Researcher: The target is the beta subunit of indolepyruvate oxidoreductase from Eubacteriales, or possibly one domain of it: MSNTRSIAIVGVGGQGTVLTSDILIEGLVDLGFDVKKNEQHGLSQRGGSVNCMVKYGQAVYAPIIADGEADVVVAFEKIEALRWLKLLKAGGTLIVNDNEILPIPVKMGKASYPHDAIEQLQQTVEHVCPIRATELAQQLGTIRVASIILLGALVKKLGLEQYDWTALIRRKVPAKFLEANLKAYQVGLQSV

The starting design is a 92-residue minibinder: MKRRKGNLKIAYLIKMGNTYYLFRSSDIGLLDPYNVVLNMVKKGIKPILVVDSDDLEEVVKKVREKLKPNTFVQYINVDEDGFIDYPKLIKI

Folding the sequences together gives this model.
Amino acid sequence: MSNTRSIAIVGVGGQGTVLTSDILIEGLVDLGFDVKKNEQHGLSQRGGSVNCMVKYGQAVYAPIIADGEADVVVAFEKIEALRWLKLLKAGGTLIVNDNEILPIPVKMGKASYPHDAIEQLQQTVEHVCPIRATELAQQLGTIRVASIILLGALVKKLGLEQYDWTALIRRKVPAKFLEANLKAYQVGLQSV
Amino acid sequence: MKRRKGNLKIAYLIKMGNTYYLFRSSDIGLLDPYNVVLNMVKKGIKPILVVDSDDLEEVVKKVREKLKPNTFVQYINVDEDGFIDYPKLIKI
Repeated sequence: MSNTRSIAIVGVGGQGTVLTSDILIEGLVDLGFDVKKNEQHGLSQRGGSVNCMVKYGQAVYAPIIADGEADVVVAFEKIEALRWLKLLKAGGTLIVNDNEILPIPVKMGKASYPHDAIEQLQQTVEHVCPIRATELAQQLGTIRVASIILLGALVKKLGLEQYDWTALIRRKVPAKFLEANLKAYQVGLQSV
Repeated sequence: MKRRKGNLKIAYLIKMGNTYYLFRSSDIGLLDPYNVVLNMVKKGIKPILVVDSDDLEEVVKKVREKLKPNTFVQYINVDEDGFIDYPKLIKI
């Protein structure tokens, strides 16, 4: 029987949300699932919100994730977790990168950043997994590997760690950052 | 053992000047809830409540009457230049 799972991967442009979704999708196809994707780029005051929707199962007929349908939301930034909270189903898991990308109005002093967003989410959502993925990535040598830390956490929460994700990572990431990305994946698996 | 049925109830309270506009998450659908101009002007999504007031507490009282209990409201202020202030989650 089909167990359709719905995953939303959301962030700000340039954070690697598309890379993470592309790796996830390729692994899911290799595992034999039917997979559908929808990708949206919205306007935002900090360079554009990115929302990648991935559905997989034995048979998937449409890629769109409705309000309350997502089994997992992976948010690469705290405001994006708030923005796309509506997608998360009751009992679903919110993986959120504990970092702040200050939008221009905040930098200009015209708006306040919601520094307590994770605390608010923990009071609202049953399963919240905050991960300081950007900080951990910096400790591995580059913030560019934060996306693969978040991928590792997602893989663990989906129960898909038996698939060889490192083979995909080797093919998809620049050779310069390969070692950091392989470590990042392991860090992500251990973060949840 | 027994899980609650409903999903999170989320609404958006948007302030533009002295006017507040209330939207349910379900009425916004797949659109970016923070893109207020697009949602209202270009997509024609209508608020379920419009209140002119300079007193947020009076507005919240009217909002509470319109929404089911335990609805989480994201409060969004839009400034005179069209930029949003980032949301605060208010439990009704």

How does it sit on the target?

Modeller: Mostly through its loops, with help from a few strands. Binder Asp32, Pro33 and Tyr34 gather around target Arg83, while binder Ile10 lies against target Leu85 and Lys86. Binder Pro87 and Leu89 cover target Leu82, whose backbone is hydrogen-bonded to binder Gln74. All structures here are computed, and each change in binding is a model's prediction about the interface rather than a measurement.

Researcher: With that as the parent sequence, what does Pro87Met do?

Modeller: It is predicted to impair binding severely. Binder Pro87 sits in a loop, resting on target Leu82, and with methionine the model cannot place the binder reliably. Methionine is also hydrophobic, so the loss may concern shape: a compact ring that restrains the backbone gives way to a long, flexible chain.

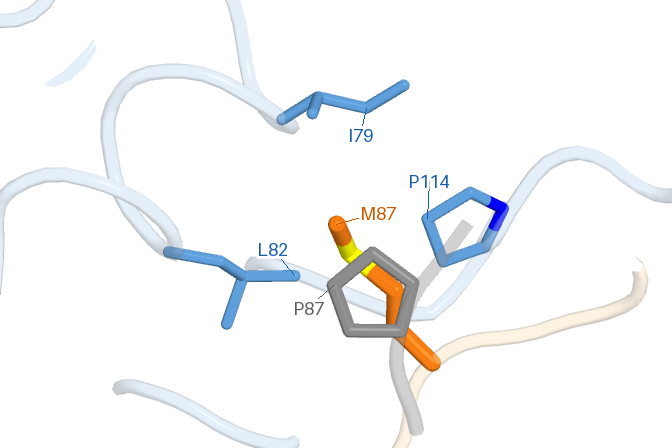
Pro87Met near target Ile79, Leu82 and Pro114, with the old side chain in gray, the new one in orange and target residues in blue. Dashes in these pictures mark polar contacts in a single prediction; a bond that most other predictions lack is treated as absent in the text.

Researcher: What about Gly29His?

Modeller: This mutant is predicted to bind worse. The backbone of binder Gly29, in a loop, hydrogen-bonds to target Lys86, whereas the histidine version has no dependable docking position. Glycine permits tight turns and close approaches, and a bulky ring may interfere with either.

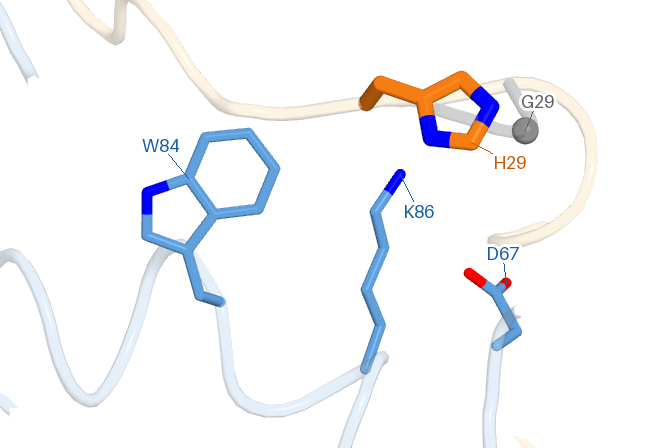
Gly29His laid onto the parent's pose, near target Asp67, Trp84 and Lys86.

Researcher: And the charge reversal Arg4Glu?

Modeller: Predicted binding is essentially unchanged. Neither side chain at this loop position near the binder's N-terminus keeps up any contact with the target, which probably explains why its charge matters so little. The parent sequence keeps arginine.

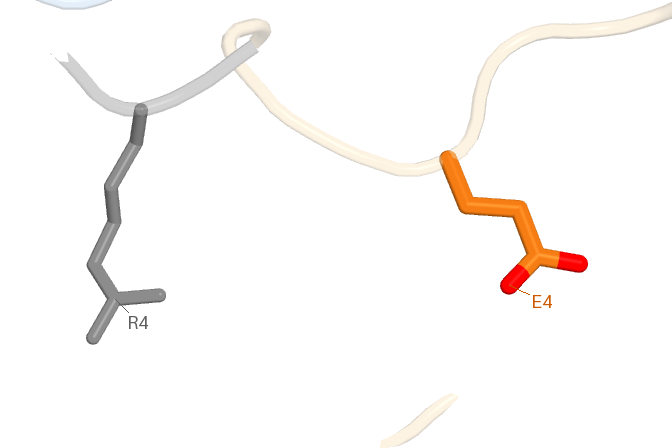
Arg4Glu, with the old binder laid onto the new pose and no target residue close enough to draw.

Researcher: How does Asp32Asn + Pro33Ser fare?

Modeller: The pair is predicted to destabilize the complex greatly. Both binder loop residues lie against target Arg83, and Asp32 forms a salt bridge with it. The mutant's placement is uncertain. Asparagine removes the negative charge and serine removes a rigid, nonpolar ring, but their effects cannot be separated here.

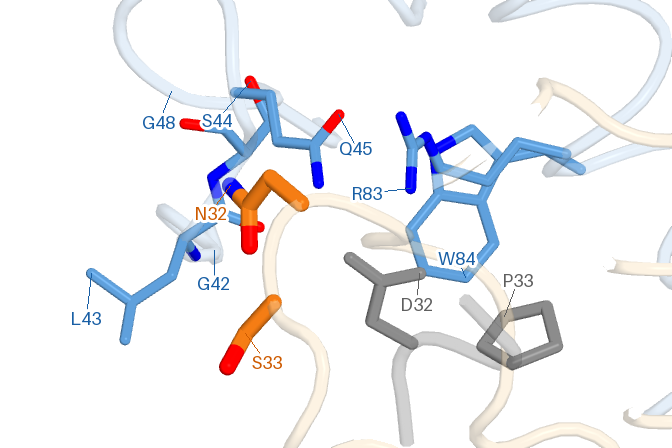
Asp32Asn + Pro33Ser laid onto the parent's pose, near target Gln45, Arg83 and Trp84.

Researcher: What happens with Gln74Tyr?

Modeller: Binding is predicted to be much worse. From the binder's fourth strand, Gln74 hydrogen-bonds to the backbone of target Leu82. With tyrosine, no reliable arrangement emerges. A large, stiff ring may be unable to put its polar group where the amide sits.

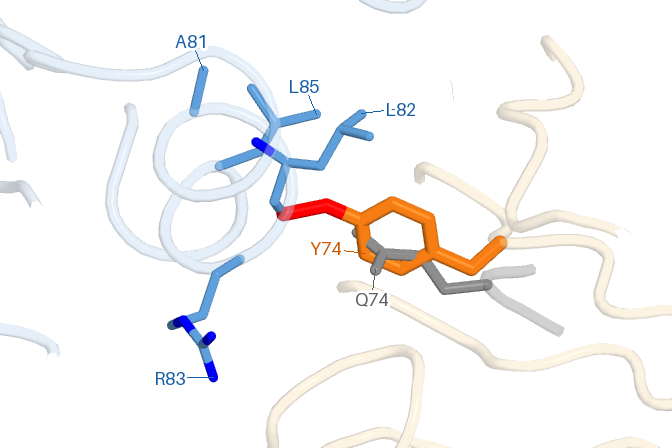
Gln74Tyr beside target Ala81, Leu82, Arg83 and Leu85.

Researcher: And Ile84Val?

Modeller: It makes no appreciable difference to predicted binding. Binder Ile84, in a loop, only grazes target Gln45 and Ala111, and valine still brushes Gln45. Trimming a side chain that is hardly engaged seems to cost little, and the mutation is not kept.

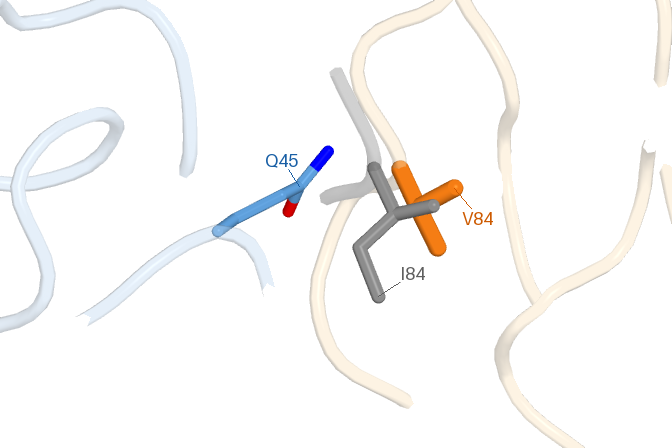
Ile84Val near target Gln45.

Researcher: What does Tyr34Phe + Gln74Leu give?

Modeller: Together they are predicted to impair binding. Binder Tyr34, in a loop, leans on target Arg83 and hydrogen-bonds to its backbone, as binder Gln74 does to the backbone of target Leu82. Neither replacement side chain can hydrogen-bond, and the model is unsure where the mutant sits. Either loss, or both, could be responsible.

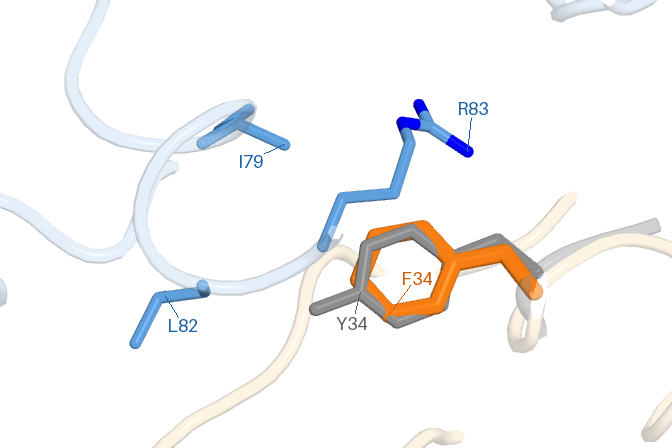
Tyr34Phe, one mutation of the pair, near target Ile79, Leu82 and Arg83.

Researcher: How about Ser25Arg + Phe83Gln?

Modeller: The complex is predicted to be destabilized. In separate binder loops, Ser25 hydrogen-bonds to target Asp67 and Phe83 rests on target Pro105. The mutant lacks a trustworthy pose. Arginine complements aspartate in charge but may be too long here, while glutamine gives up an aromatic surface suited to proline. The blame cannot be assigned to one.

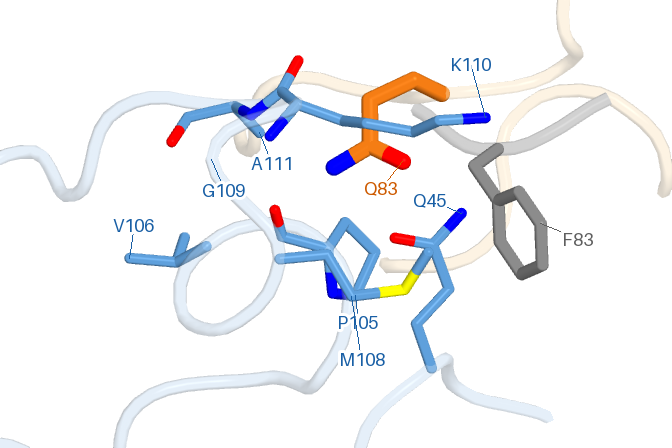
Phe83Gln, one mutation of the pair, laid onto the parent's pose near target Pro105, Val106 and Lys110.

Researcher: What about Gln74Asn?

Modeller: It is predicted to improve binding, and it joins the parent sequence. Asparagine keeps the hydrogen bond to the backbone of target Leu82 with a shorter side chain. Meanwhile binder Tyr12 gains a hydrogen bond to the backbone of target Arg83 and settles against target Lys86, and binder Phe83 shifts from target Pro105 to Ile79. Binder Leu31 loses its hydrogen bond to target Lys86, and binder Asp81 its salt bridge to target Lys110. The shorter amide plausibly lets the surfaces fit together better overall.

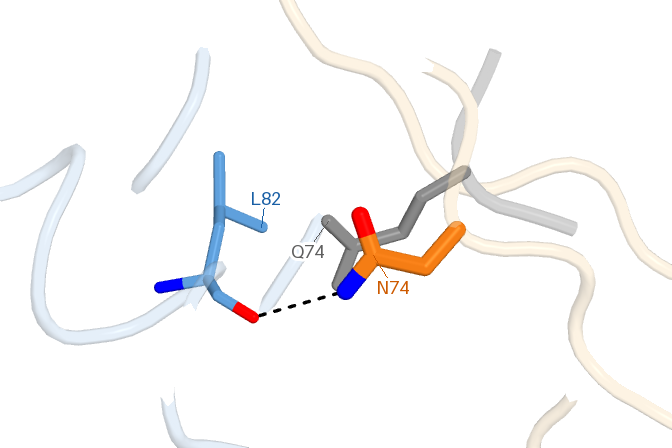
Gln74Asn beside target Leu82.

Researcher: On that new parent sequence, what does Ile84Glu do?

Modeller: This mutant is predicted to bind better and becomes the parent sequence. Binder Ile84 only skims target Lys110, Ala111 and Ser112, but glutamate makes a salt bridge with target Arg83. That attraction apparently outweighs having target Glu80, of like charge, close by. Binder Phe83 also returns to target Pro105, leaving Ile79 and Pro103.

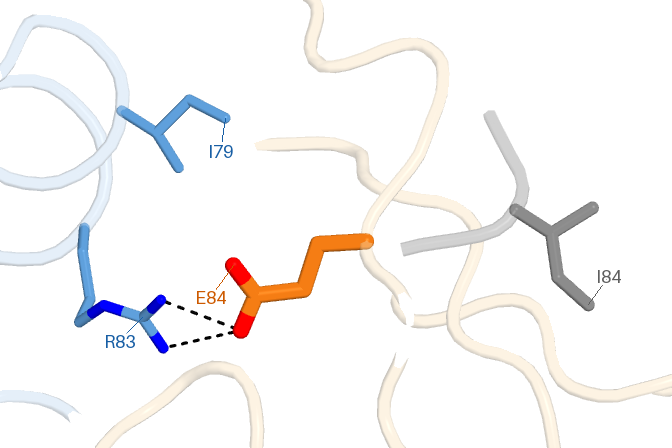
Ile84Glu near target Ile79 and Arg83, with the old binder laid onto the new pose.

Researcher: And Ile10Phe?

Modeller: A large loss of binding is predicted. Binder Ile10, on the first strand, fits against target Leu85 and Lys86, and with phenylalanine the docking becomes uncertain. Both are hydrophobic, so the broad ring is probably the wrong size or shape for the site.

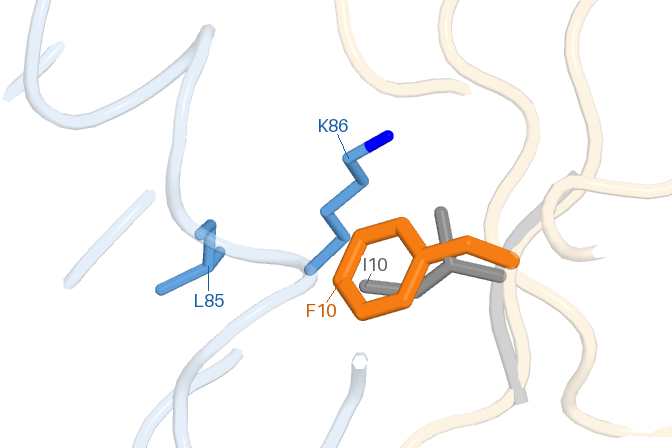
Ile10Phe beside target Leu85 and Lys86.

Researcher: What comes of Leu8Arg + Phe72Ile?

Modeller: The pair is predicted to stabilize the complex, and both mutations enter the parent sequence. Binder Leu8, in a loop, touches target Leu85 and Thr124. Arginine stays against Thr124 and hydrogen-bonds to the backbone of target Leu88, Lys89 and Thr124, a role that suits its long reach and donor-rich tip. On the fourth strand, binder Ile72 contacts target Thr124 as phenylalanine does, while binder Leu89 loses touch with it. The new hydrogen bonds are an appealing explanation, but neither mutation is tested alone.

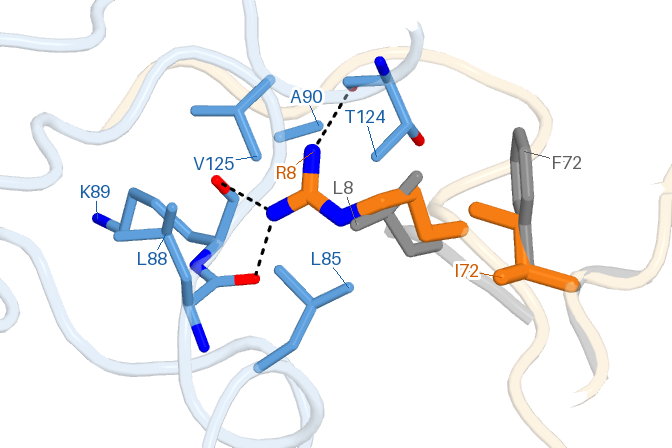
Leu8Arg + Phe72Ile among target Leu85, Leu88, Lys89 and Thr124.

Researcher: How does Phe83Tyr compare?

Modeller: It is predicted to bind about as well as the parent sequence. Binder Phe83 now makes only glancing contact with target Gln45 and Pro105. Tyrosine lies more fully on Pro105, but its hydroxyl gains no hydrogen bond. Either ring seems acceptable, and phenylalanine stays.

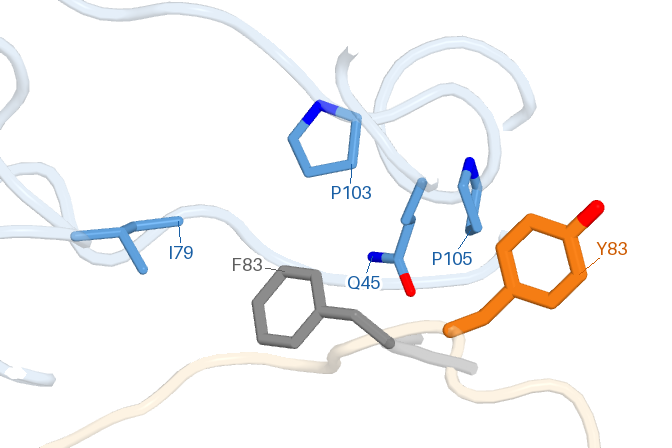
Phe83Tyr near target Gln45, Ile79, Pro103 and Pro105.

Researcher: What about Tyr34Phe by itself?

Modeller: It is predicted to impair binding sharply. Either ring lies against target Arg83, and the starting design's hydrogen bond from this position is already absent in the parent sequence. The visible loss is elsewhere, between the backbone of binder Ser25 and target Lys86. The hydroxyl evidently matters to the prediction, but the contacts do not explain so large an effect.

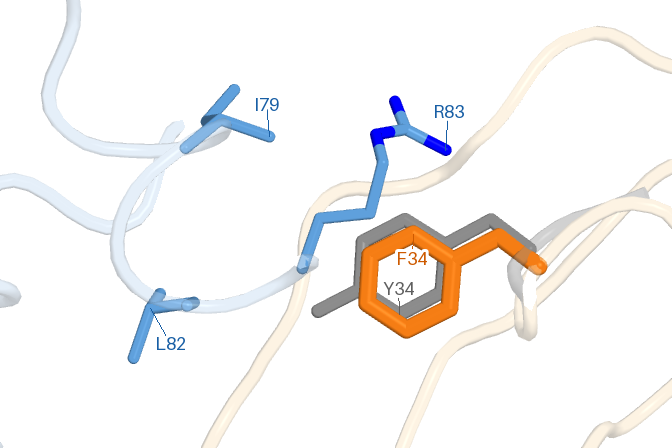
Tyr34Phe near target Ile79, Leu82 and Arg83.

Researcher: And Leu31Pro + Pro87Phe?

Modeller: This mutant is predicted to bind far worse. Binder Leu31, in a loop, scarcely reaches target Trp84, whereas proline meets target Arg83, Trp84 and Lys86 and makes a backbone hydrogen bond to Arg83. Binder Phe87 covers target Ile79, Leu82 and Pro114, just as Pro87 does. Binder Ile28 gains a backbone hydrogen bond to target Lys86, and binder Leu30 moves from target Ile64 to Trp84. However, binder Arg8 and Asp32 no longer nestle against target Thr124 and Arg83, respectively. Moving prolines may distort the loops, though the contacts neither account for the drop nor single out a mutation.

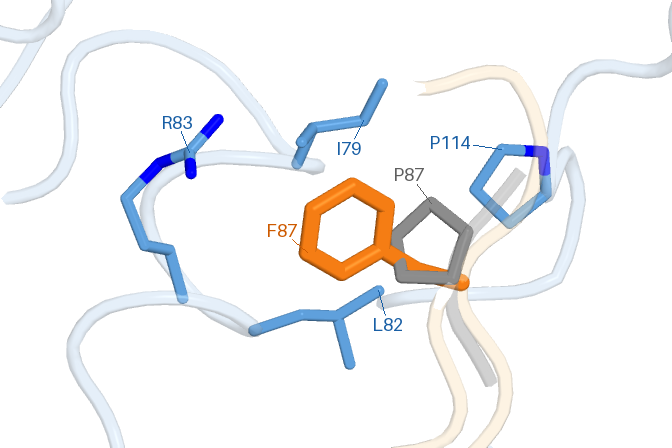
Pro87Phe, one mutation of the pair, near target Ile79, Leu82, Arg83 and Pro114.

Researcher: What does Tyr12Ala do?

Modeller: It is predicted to destabilize the complex badly. From the first strand, binder Tyr12 lies along target Lys86 and hydrogen-bonds to the backbone of target Arg83. Alanine is too short for either role, which probably explains why the model finds no convincing placement.

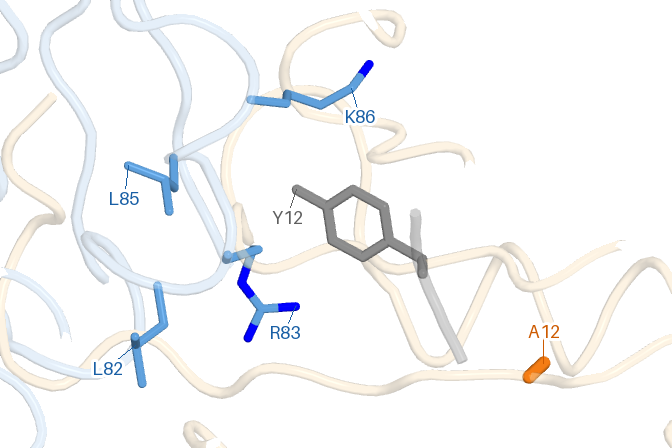
Tyr12Ala laid onto the parent's pose, near target Leu82, Arg83, Leu85 and Lys86.

Researcher: And Ile10Phe on the current parent sequence?

Modeller: Again, much worse binding is predicted. This time the ring does sit against target Leu85 and Lys86, like isoleucine. But binder Arg8 loses its hydrogen bond to the backbone of target Leu88 and its close fit against target Thr124, which binder Leu89 now touches. Binder Ser25 also loses its backbone hydrogen bond to target Lys86. The extra bulk seems to displace neighbouring contacts.

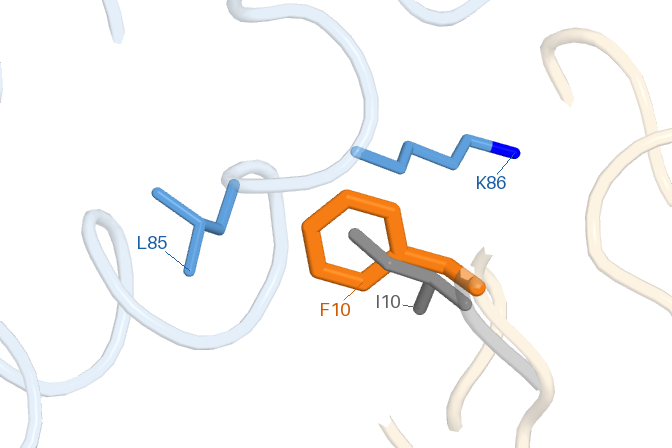
Ile10Phe in the current parent sequence, beside target Leu85 and Lys86.

Researcher: Which design comes out best overall?

Modeller: The one carrying Leu8Arg + Phe72Ile + Gln74Asn + Ile84Glu. It is predicted to bind far better than the starting design, and the model is confident about its interface.

Its sequence is: MKRRKGNRKIAYLIKMGNTYYLFRSSDIGLLDPYNVVLNMVKKGIKPILVVDSDDLEEVVKKVREKLKPNTIVNYINVDEDGFEDYPKLIKI

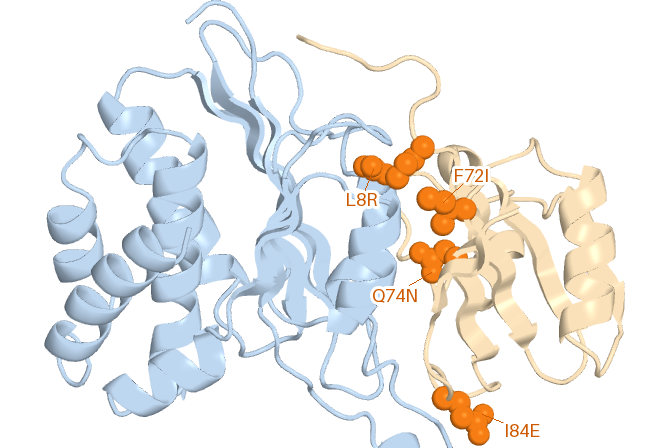
The whole final complex, with the target in pale blue, the binder in pale orange and side chains that differ from the start as orange spheres.

Researcher: So what does this target want from a binder?

Modeller: The predictions favor a close fit around the target's helical stretch from Leu82 to Lys86. Target Arg83 is best met by binder Asp32 and Pro33, with tyrosines at 12 and 34. Glutamate at binder position 84 is also favored, although its salt bridge does not show among the final complex's main contacts. The backbone of target Leu82 suits a short amide, binder Asn74.

The hydrophobic surface favors binder Ile10 against target Leu85 and Lys86, and binder Pro87 and Leu89 over target Leu82. Near target Thr124, binder Arg8 and Ile72 are favored as a pair, with arginine bonding to the target's backbone. Binder Gly29 is best kept, while positions 4 and 83 tolerate glutamate and tyrosine, respectively.

The predictions argue against aromatic bulk at binder positions 10, 29 and 74, replacing Pro87, and stripping down Tyr12 or Tyr34. Even a mutation that keeps its own contacts can be predicted to weaken binding, so the whole interface needs checking each time.